A tryptophan, the bulkiest residue of the site, stood at one end of a largely helical surface on the target, a JAB domain-containing protein from Methanobacterium. A phenylalanine stood toward the other end, with leucines and isoleucines between.

Target sequence: MSKIKFKSLNNEFCVEINDLIISNIQNICIDARTNETGGILIGNYLDKNNAIIIEITGPSKDSKQSACKFNSGINGLIKLLNNKWNLGQYYIGEWHSHPDSSPQPSKIDDMQMKKLSIDKALKCPEPILLIIGGNRDKGWELSVHVYTKDSKVPLVKEN

Starting binder: MEEIDLDGLDKENEQALAVILYIAEKDVDKAEELKDKGEMSDEEAEEIMKSLKKAKKEIRKMMQ

Co-folded model of the target and the binder:
Amino acid sequence: MSKIKFKSLNNEFCVEINDLIISNIQNICIDARTNETGGILIGNYLDKNNAIIIEITGPSKDSKQSACKFNSGINGLIKLLNNKWNLGQYYIGEWHSHPDSSPQPSKIDDMQMKKLSIDKALKCPEPILLIIGGNRDKGWELSVHVYTKDSKVPLVKEN
Amino acid sequence: MEEIDLDGLDKENEQALAVILYIAEKDVDKAEELKDKGEMSDEEAEEIMKSLKKAKKEIRKMMQ
């Protein structure tokens, strides 16, 4: 199990994620087929500039879920967030897919992440956005960005 | 239909409240999308949206 690092060009931000979590994201995308899917990123900061993604959630519902499964997804998330909070692990951002497409954030993605960065209750002024694009057959591509109220900072995979 | 049970939310965990509120809002949008695509009936989508809206209202009260 190895860790993958993404760094901003000015080395201001670093995000770490292990490859097992990336494999899990890929499996969720495969199960979603051509539908967009996503979830939240849970982790913590090793220091001011360095975050580690420890866990991701999948969608609260698949494409055929009933009303019951929407509510059970919320109930599951409540339990997860309480357990993680007690371990010092927090919401640090979100992930989603761009099926068969580029992993680059859309303008809608940018607006949403800026809105999250200024939400005082969320207490996440530098949220991470991880987008997975492509597919199993042609290959997967990731993008990672850190947003602030004033900026959108791309991170590049460190070799 | 399983009810959303907010008893597990700790009012002192303000971030969790905000996250759940955010996700419930996205779930309302998703339910409407599935309805528009014919993957969910109008009645089922309305039940989901009503349940989520009730939960959002209660969470906002907890955040005050």
């Amino acid at each position: 199990m190895s860790k993958i690092k993404f760094k901003s060009l000015n080395n201001e931000f670093c995000v770490e994620i292990n490859d097992l979590i990336i494999s899990n994201i890929q499996n969720i995308c495969i199960d979603a087929r051509t539908n967009e899917t996503g979830g939240i990123l849970i982790g913590n900061y090793l220091d001011k500039n360095n975050a580690i993604i420890i866990e991701i959630t999948g969608p609260s519902k698949d494409s055929k879920q009933s009303a019951c499964k929407f509510n059970s997804g919320i109930n599951g998330l409540i339990k997860l967030l309480n357990n993680k909070w007690n371990l010092g692990q927090y919401y640090i951002g979100e992930w989603h897919s761009h099926p068969d497409s580029s992993p680059q954030p859309s303008k809608i993605d940018d607006m949403q992440m800026k809105k999250l960065s200024i939400d005082k209750a969320l207490k996440c002024p530098e949220p991470i956005l991880l987008i997975i694009g492509g597919n199993r057959d042609k290959g997967w591509e990731l993008s990672v960005h850190v947003y602030t109220k004033d900026s959108k900072v791309p991170l590049v995979k460190e070799n | 239909m399983e009810e959303i049970d907010l008893d597990g939310l700790d009012k002192e965990n303000e971030q969790a409240l905000a996250v759940i509120l955010y996700i419930a809002e996205k779930d309302v949008d998703k339910a409407e999308e599935l309805k528009d695509k014919g993957e969910m009936s109008d009645e089922e989508a309305e039940e989901i949206m009503k349940s989520l809206k009730k939960a959002k209202k209660e969470i906002r009260k907890m955040m005050q």

The binder had 64 residues and three helices, and its second helix lay along the target from Trp85 to Phe70. Each design changed only the binder and was compared with the baseline, the best design up to then. All structures were computed, and every binding outcome is a prediction from a modelled interface, not a measurement.

## Design 1: positions 1 and 27

A quick pass on methionine 1 to asparagine and aspartate 27 to phenylalanine predicted better binding. Met1 had rested on target Ala67, whereas Asn1 only grazed target Cys68. Phe27 kept the aspartate's contact with target Phe70 and added Ile74, which binder Ile23 released. An aromatic ring plausibly suited this nonpolar patch better than a charge. Both substitutions entered the baseline.

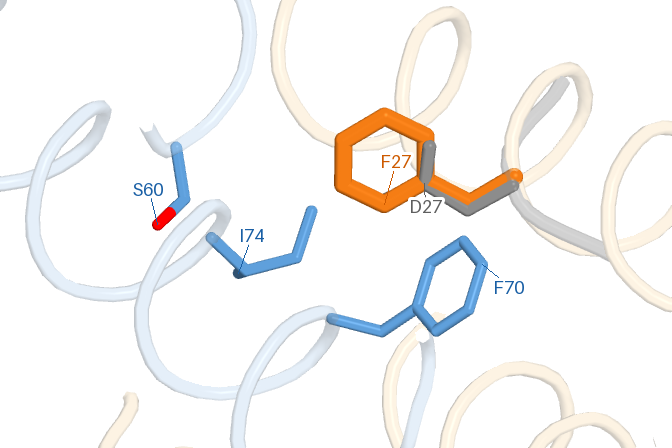
Aspartate 27 to phenylalanine near target Phe70 and Ile74, with the old side chain gray, the new one orange and target residues blue. Only one of the repeated predictions is pictured each time, with dashes for its possible hydrogen bonds; the text goes by what most predictions agree on, which may be fewer bonds.

## Design 2: positions 2, 13 and 63

On the matter of glutamate 2 to lysine, asparagine 13 to aspartate and methionine 63 to glutamine, predicted binding suffered badly. Lys2 kept a backbone hydrogen bond to target Asn71 but lost the glutamate's packing on Ser72 and hydrogen bond to Asn75. Asp13 stayed on target Trp85, and Gln63 lost a marginal contact with target Ala121. Binder Lys26 also lost its salt bridge to target Glu94.

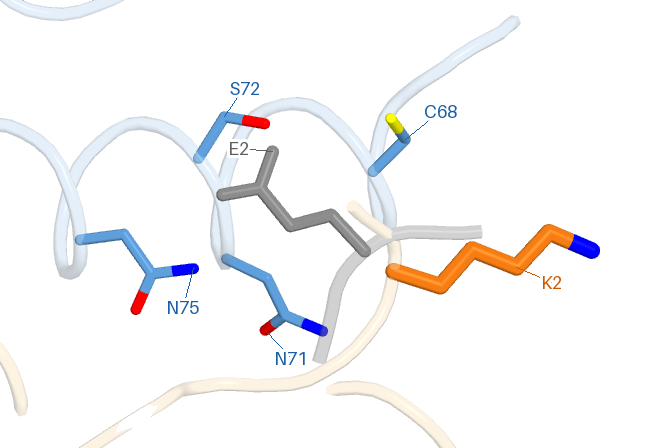
Glutamate 2 to lysine near target Asn71, Ser72 and Asn75.

## Design 3: positions 2, 3, 22 and 24

The summary for glutamate 2 to aspartate, glutamate 3 to valine, tyrosine 22 to phenylalanine and alanine 24 to proline was a large predicted setback. The complex could not be modelled reliably. Phenylalanine lacks the hydroxyl that Tyr22 had offered target Glu94, and a mid-helix proline may have distorted the binder, but neither explanation was isolated.

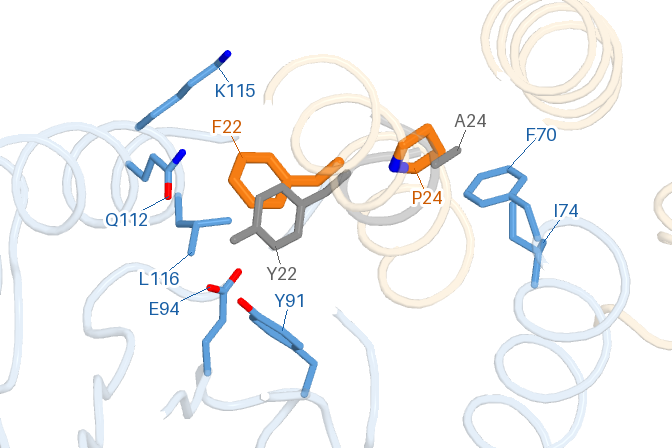
Tyrosine 22 to phenylalanine and alanine 24 to proline, with target Ile74, Glu94 and Leu116.

## Design 4: positions 15, 22 and 23

At a quick pass, glutamine 15 to proline, tyrosine 22 to methionine and isoleucine 23 to threonine seemed to help predicted binding. Gln15 had hydrogen-bonded to the backbone of target Tyr91 and Leu122, while Pro15 packed against Trp85, Leu122 and Lys123. Proline is generally well tolerated in a helix's first turn, where this one sat. Met22 kept target Leu116 but gave up Glu94 and Gln112. Thr23 traded target Ile40 for Ile74 and kept Leu77. Nonpolar fit apparently outweighed the lost hydrogen bonds, and all three were carried forward.

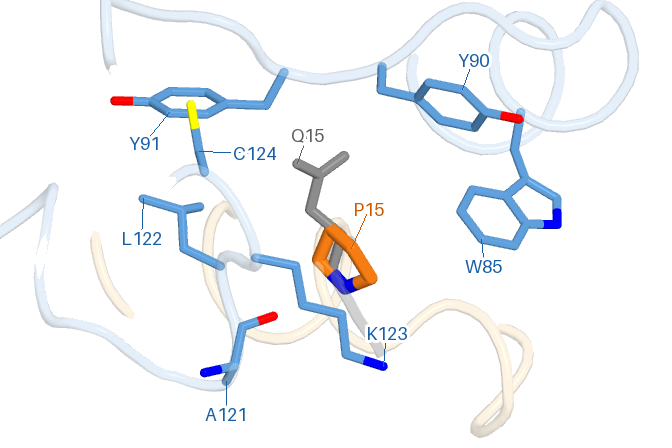
Glutamine 15 to proline near target Trp85, Tyr91, Leu122 and Lys123.

## Design 5: positions 2, 4, 13 and 34

As for glutamate 2 to histidine, isoleucine 4 to leucine, asparagine 13 to histidine and leucine 34 to methionine, predicted binding suffered. His2 reached target Cys68 but lost Ser72 and Asn75, as lysine had. Leu4 and His13 kept their predecessors' partners, and position 34 moved from target Gln65 to Phe70. The missing bond to Asn75 was a plausible cost.

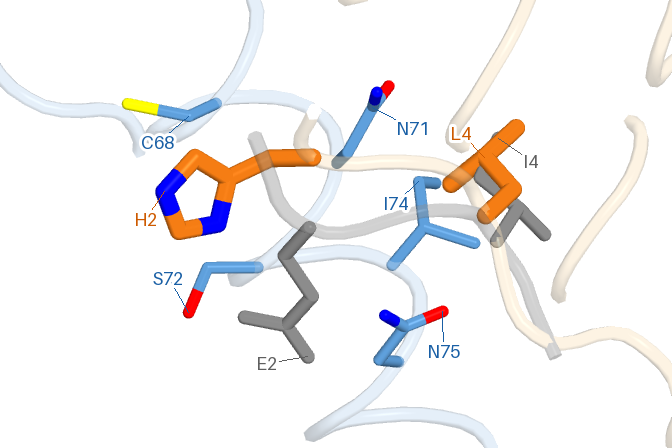
Isoleucine 4 to leucine and glutamate 2 to histidine near target Asn71, Ile74 and Asn75.

## Design 6: positions 6 and 9

In summary, leucine 6 to methionine and leucine 9 to isoleucine brought a major predicted setback. Both first-helix residues kept their contact with target Ile78, faint at position 6, yet the binder shifted. It gained contacts around target Phe70, while binder Glu2 and Ile4 left target Asn71 and binder Pro15 left target Leu122. The leucines' shapes may have helped seat the helix.

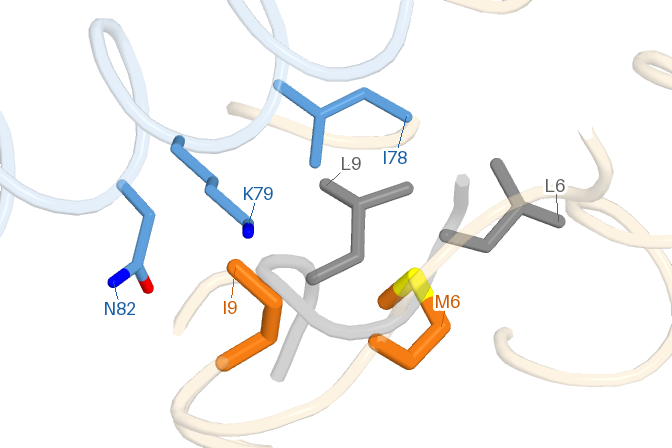
Leucine 9 to isoleucine and leucine 6 to methionine near target Ile78 and Asn82.

## Design 7: positions 4, 26, 39 and 52

A quick pass on isoleucine 4 to glycine, lysine 26 to histidine, glutamate 39 to arginine and leucine 52 to methionine predicted much weaker binding. Gly4 lost the packing on target Asn71 and Ile74, and the surrounding loop lost its backbone hydrogen bonds to target Asn71 and Asn75, perhaps through added flexibility. His26 dropped the salt bridge to target Glu94. Met52 settled on target Ile74 and Arg39 brushed target Asn35, evidently without compensating.

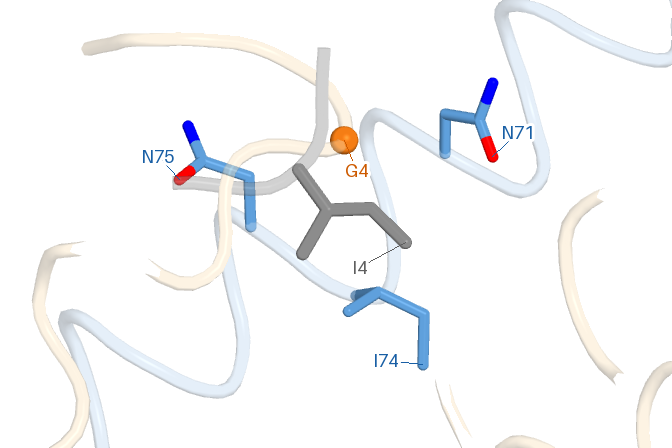
Isoleucine 4 to glycine near target Asn71, Ile74 and Asn75.

## Design 8: positions 13, 22, 40 and 51

On the matter of asparagine 13 to tyrosine, methionine 22 to phenylalanine, methionine 40 to asparagine and serine 51 to threonine, predicted binding fell sharply. No trustworthy binding arrangement emerged, so the cause stayed unclear. The replaced residues had spanned the site, with Asn13 on target Trp85, Met22 on Leu116, Met40 on Gln65 and Phe70, and Ser51 hydrogen-bonded to Asn71.

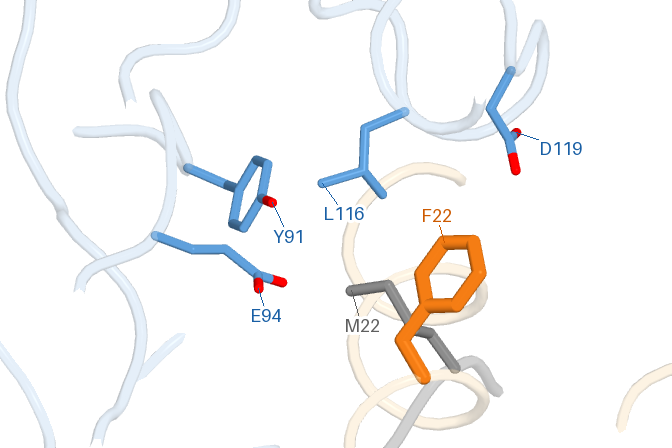
Methionine 22 to phenylalanine near target Tyr91, Glu94 and Leu116.

## Design 9: positions 15, 18 and 22

The summary for proline 15 to isoleucine, alanine 18 to tryptophan and methionine 22 to tyrosine was a large predicted setback. Ile15 touched target Tyr90 in place of Trp85, Leu122 and Lys123. Trp18 added target Leu116 and a hydrogen bond to Asp119, and Tyr22 recovered its bond to target Glu94. The added bulk may have displaced the start of the helix, at a cost these bonds could not repay.

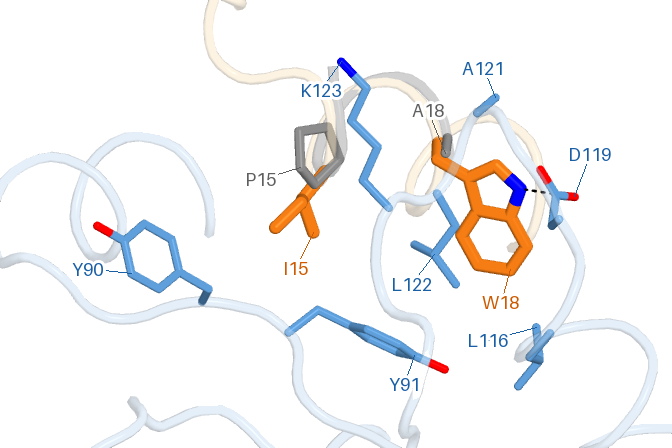
Alanine 18 to tryptophan and proline 15 to isoleucine near target Tyr90, Asp119 and Leu122.

## Design 10: positions 12, 18 and 26

At a quick pass, glutamate 12 to leucine, alanine 18 to leucine and lysine 26 to arginine seemed to hurt predicted binding severely. Glu12 had only skimmed target Trp85, while Leu12 packed against Ile78, Leu81 and Asn82. However, Leu18 lost target Ala121, and binder Pro15 left target Trp85, again suggesting crowding at position 18. Arg26, despite its positive charge, did not keep the bridge to target Glu94.

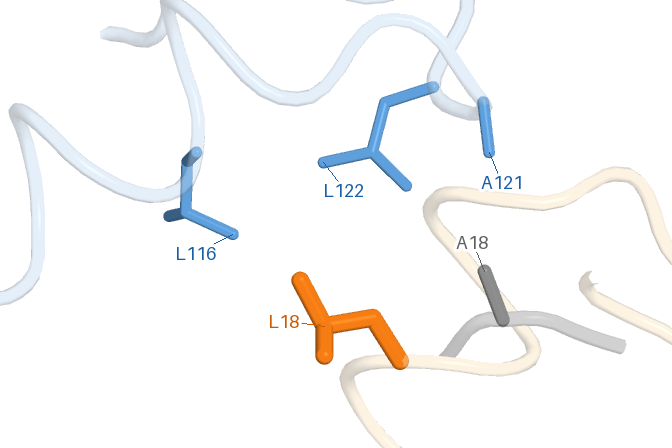
Alanine 18 to leucine near target Leu116, Ala121 and Leu122.

## Design 11: positions 6, 8 and 23

As for leucine 6 to threonine, glycine 8 to methionine and threonine 23 to methionine, predicted binding suffered greatly. Positions 6 and 8 lost their faint hold near target Ile78, and the longer Met23 exchanged target Ile74 for Phe70. The binder shifted, with Glu2 and Ile4 leaving target Asn71 and binder Leu9 leaving target Ile78. This resembled design 6, which had also replaced Leu6.

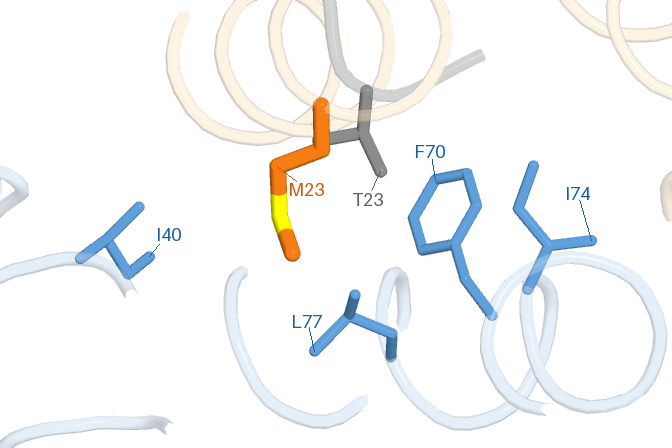
Threonine 23 to methionine near target Phe70, Ile74 and Leu77.

## Design 12: positions 22 and 51

In summary, methionine 22 to aspartate and serine 51 to threonine brought a predicted setback. Asp22 hydrogen-bonded to target Gln112 but abandoned Leu116 and put a negative charge beside Glu94, a likely repulsion. Thr51 lost the serine's hydrogen bond to target Asn71. A new salt bridge from binder Glu25 to target Lys115 was apparently insufficient.

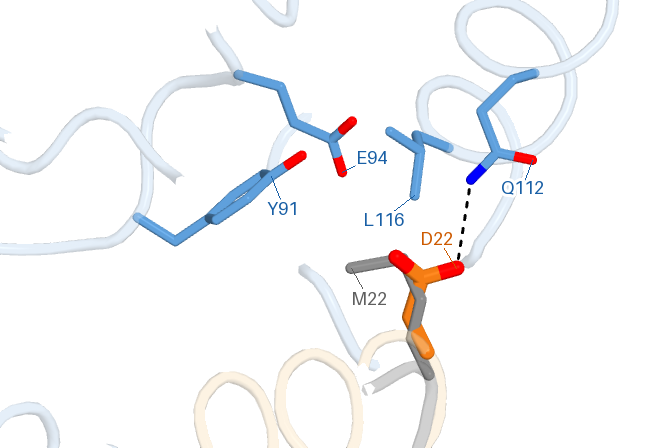
Methionine 22 to aspartate near target Glu94, Gln112 and Leu116.

## Design 13: positions 2, 4, 23 and 48

A quick pass on glutamate 2 to asparagine, isoleucine 4 to leucine, threonine 23 to aspartate and isoleucine 48 to tyrosine predicted far weaker binding. Asn2 lost target Ser72 and Asn75, and Leu4 lost target Asn71. Asp23 left target Ile74 and placed a charge against Leu77, probably a poor match. In the third helix, Tyr48 kept target Phe70 but lost Ser66 and Ala67.

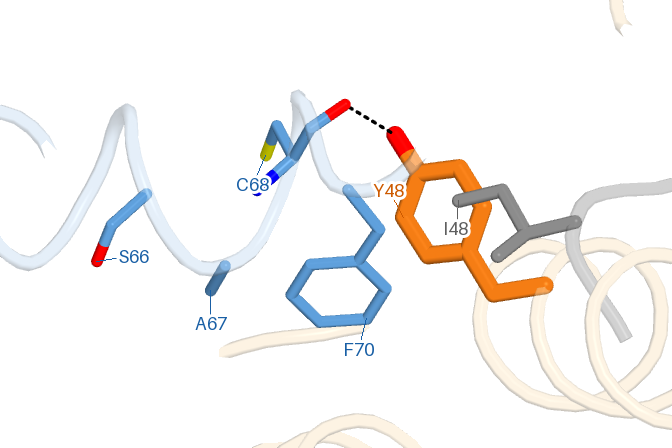
Isoleucine 48 to tyrosine near target Ser66, Ala67 and Phe70.

## Design 14: positions 12, 22, 27 and 48

On the matter of glutamate 12 to leucine, methionine 22 to arginine, phenylalanine 27 to tyrosine and isoleucine 48 to alanine, predicted binding suffered. The local contacts did little to explain this. Leu12 packed as in design 10, Arg22 formed a salt bridge with target Glu94, Tyr27 added target Gly73, and Ala48 gave up only target Ser66. Elsewhere, binder Glu2 and Glu3 lost backbone hydrogen bonds to target Asn71 and Asn75, and binder Glu14 lost its bridge to target Lys123.

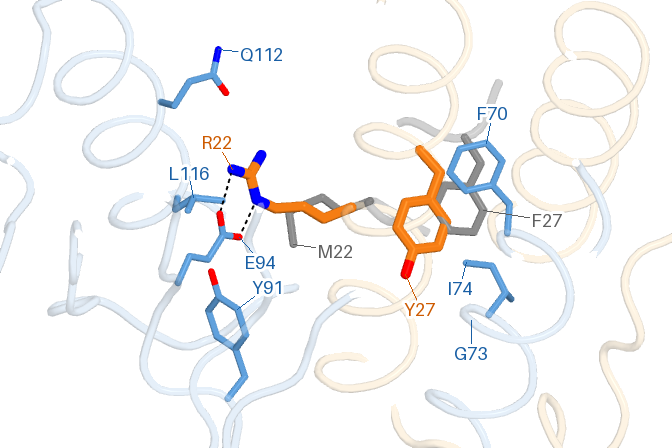
Methionine 22 to arginine and phenylalanine 27 to tyrosine near target Phe70, Gly73 and Glu94.

## Design 15: positions 6 and 48

The summary for leucine 6 to lysine and isoleucine 48 to methionine was a severe predicted setback. The binder found no dependable placement, leaving no new contacts to compare. Leu6 had only brushed target Ile78, so its repeated sensitivity suggested a role in the binder's own packing, although it was never changed alone.

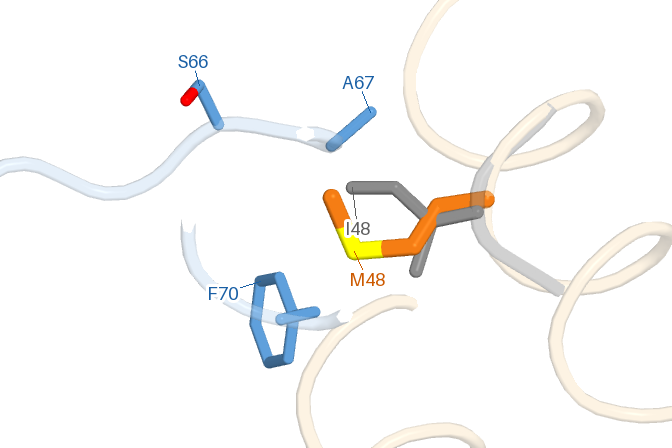
Isoleucine 48 to methionine, laid onto the baseline's pose, near target Ser66, Ala67 and Phe70.

## Design 16: positions 12, 13, 30 and 48

At a quick pass, glutamate 12 to leucine, asparagine 13 to proline, lysine 30 to glutamate and isoleucine 48 to alanine seemed to help predicted binding. Leu12 again covered target Ile78, Leu81 and Asn82, while Pro13 stayed on target Trp85 and may have stiffened the loop. Glu30 kept target Phe70 and gained a salt bridge to Lys69, whose charge the old lysine had shared. Ala48 retained target Ala67 and Phe70, with binder Met40 taking over target Ser66.

All four entered the baseline, despite the loss of binder Glu14's bridge to target Lys123. Design 14 had also contained Leu12 and Ala48, so the accompanying substitutions evidently decided the different outcomes.

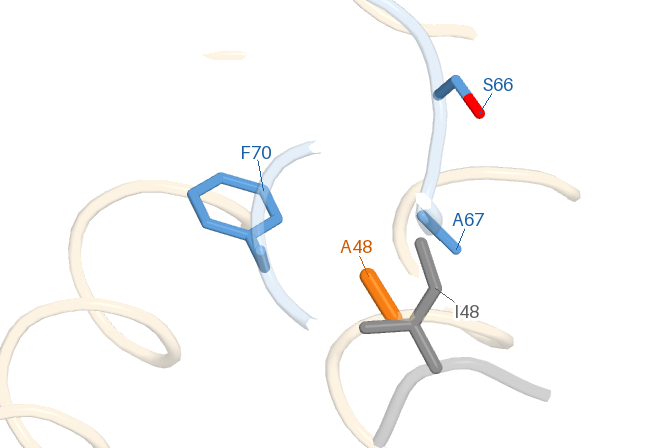
Isoleucine 48 to alanine near target Ser66, Ala67 and Phe70.

## Design 17: positions 14, 16 and 24

As for glutamate 14 to leucine, alanine 16 to proline and alanine 24 to leucine, predicted binding suffered heavily. Leu14 stayed on target Ala121, Pro16 kept target Trp85 but lost Leu81, and Leu24 only grazed target Ile74 and Ile78. Binder Ile20 and Thr23 both left target Ile74, and Ile20 also left target Leu77. The proline or the larger Leu24 may have lifted the helix.

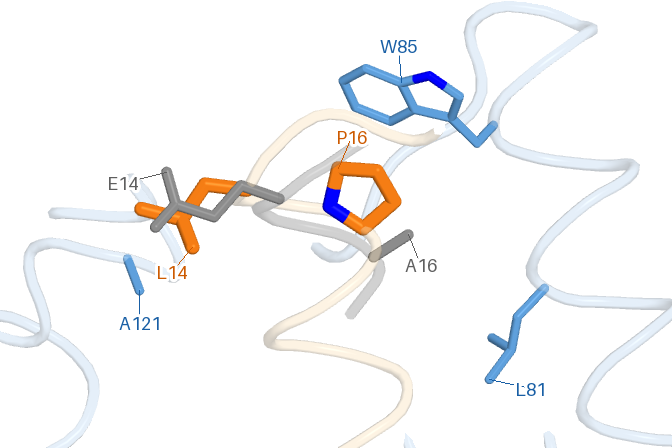
Alanine 16 to proline and glutamate 14 to leucine near target Leu81, Trp85 and Ala121.

## What the predictions favored

Design 16 was the best overall, combining the substitutions of designs 1, 4 and 16. Its interface was modelled with confidence, and its predicted binding was far better than the starting binder's.

Final binder: NEEIDLDGLDKLPEPALAVILMTAEKFVDEAEELKDKGEMSDEEAEEAMKSLKKAKKEIRKMMQ

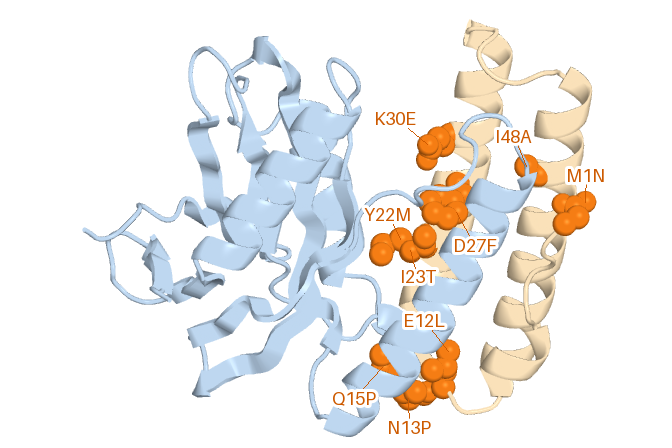
The whole final complex, with the target pale blue, the binder pale orange and side chains that differ from the start as orange spheres.

Because substitutions came in groups, the preferences at single positions remained inferences. The predictions favored continuous nonpolar cover, with binder Leu9, Leu12, Val19 and Ile20 over the target's stretch from Ile74 to Leu81, Phe27 against target Phe70 and Ile74, and Met22 on target Leu116. Compact side chains suited the close approaches: binder Pro13, Pro15 and Ala16 at target Trp85, Ala18 at Ala121 and Leu122, Thr23 at Leu77, and Ala48 at Ala67.

Around this core, the predictions favored binder Lys26 opposite target Glu94, Glu30 opposite Lys69, and Ser51 bonded to Asn71. They also favored keeping Glu2 and Ile4 in the binder's opening loop, which held target Asn71 and Asn75. They argued against replacing binder Leu6, enlarging Ala18, putting aspartate at position 22 or 23, or placing proline at 16 or 24. Extra contacts repeatedly failed to improve predicted binding when the opening loop or second helix lost its existing hold.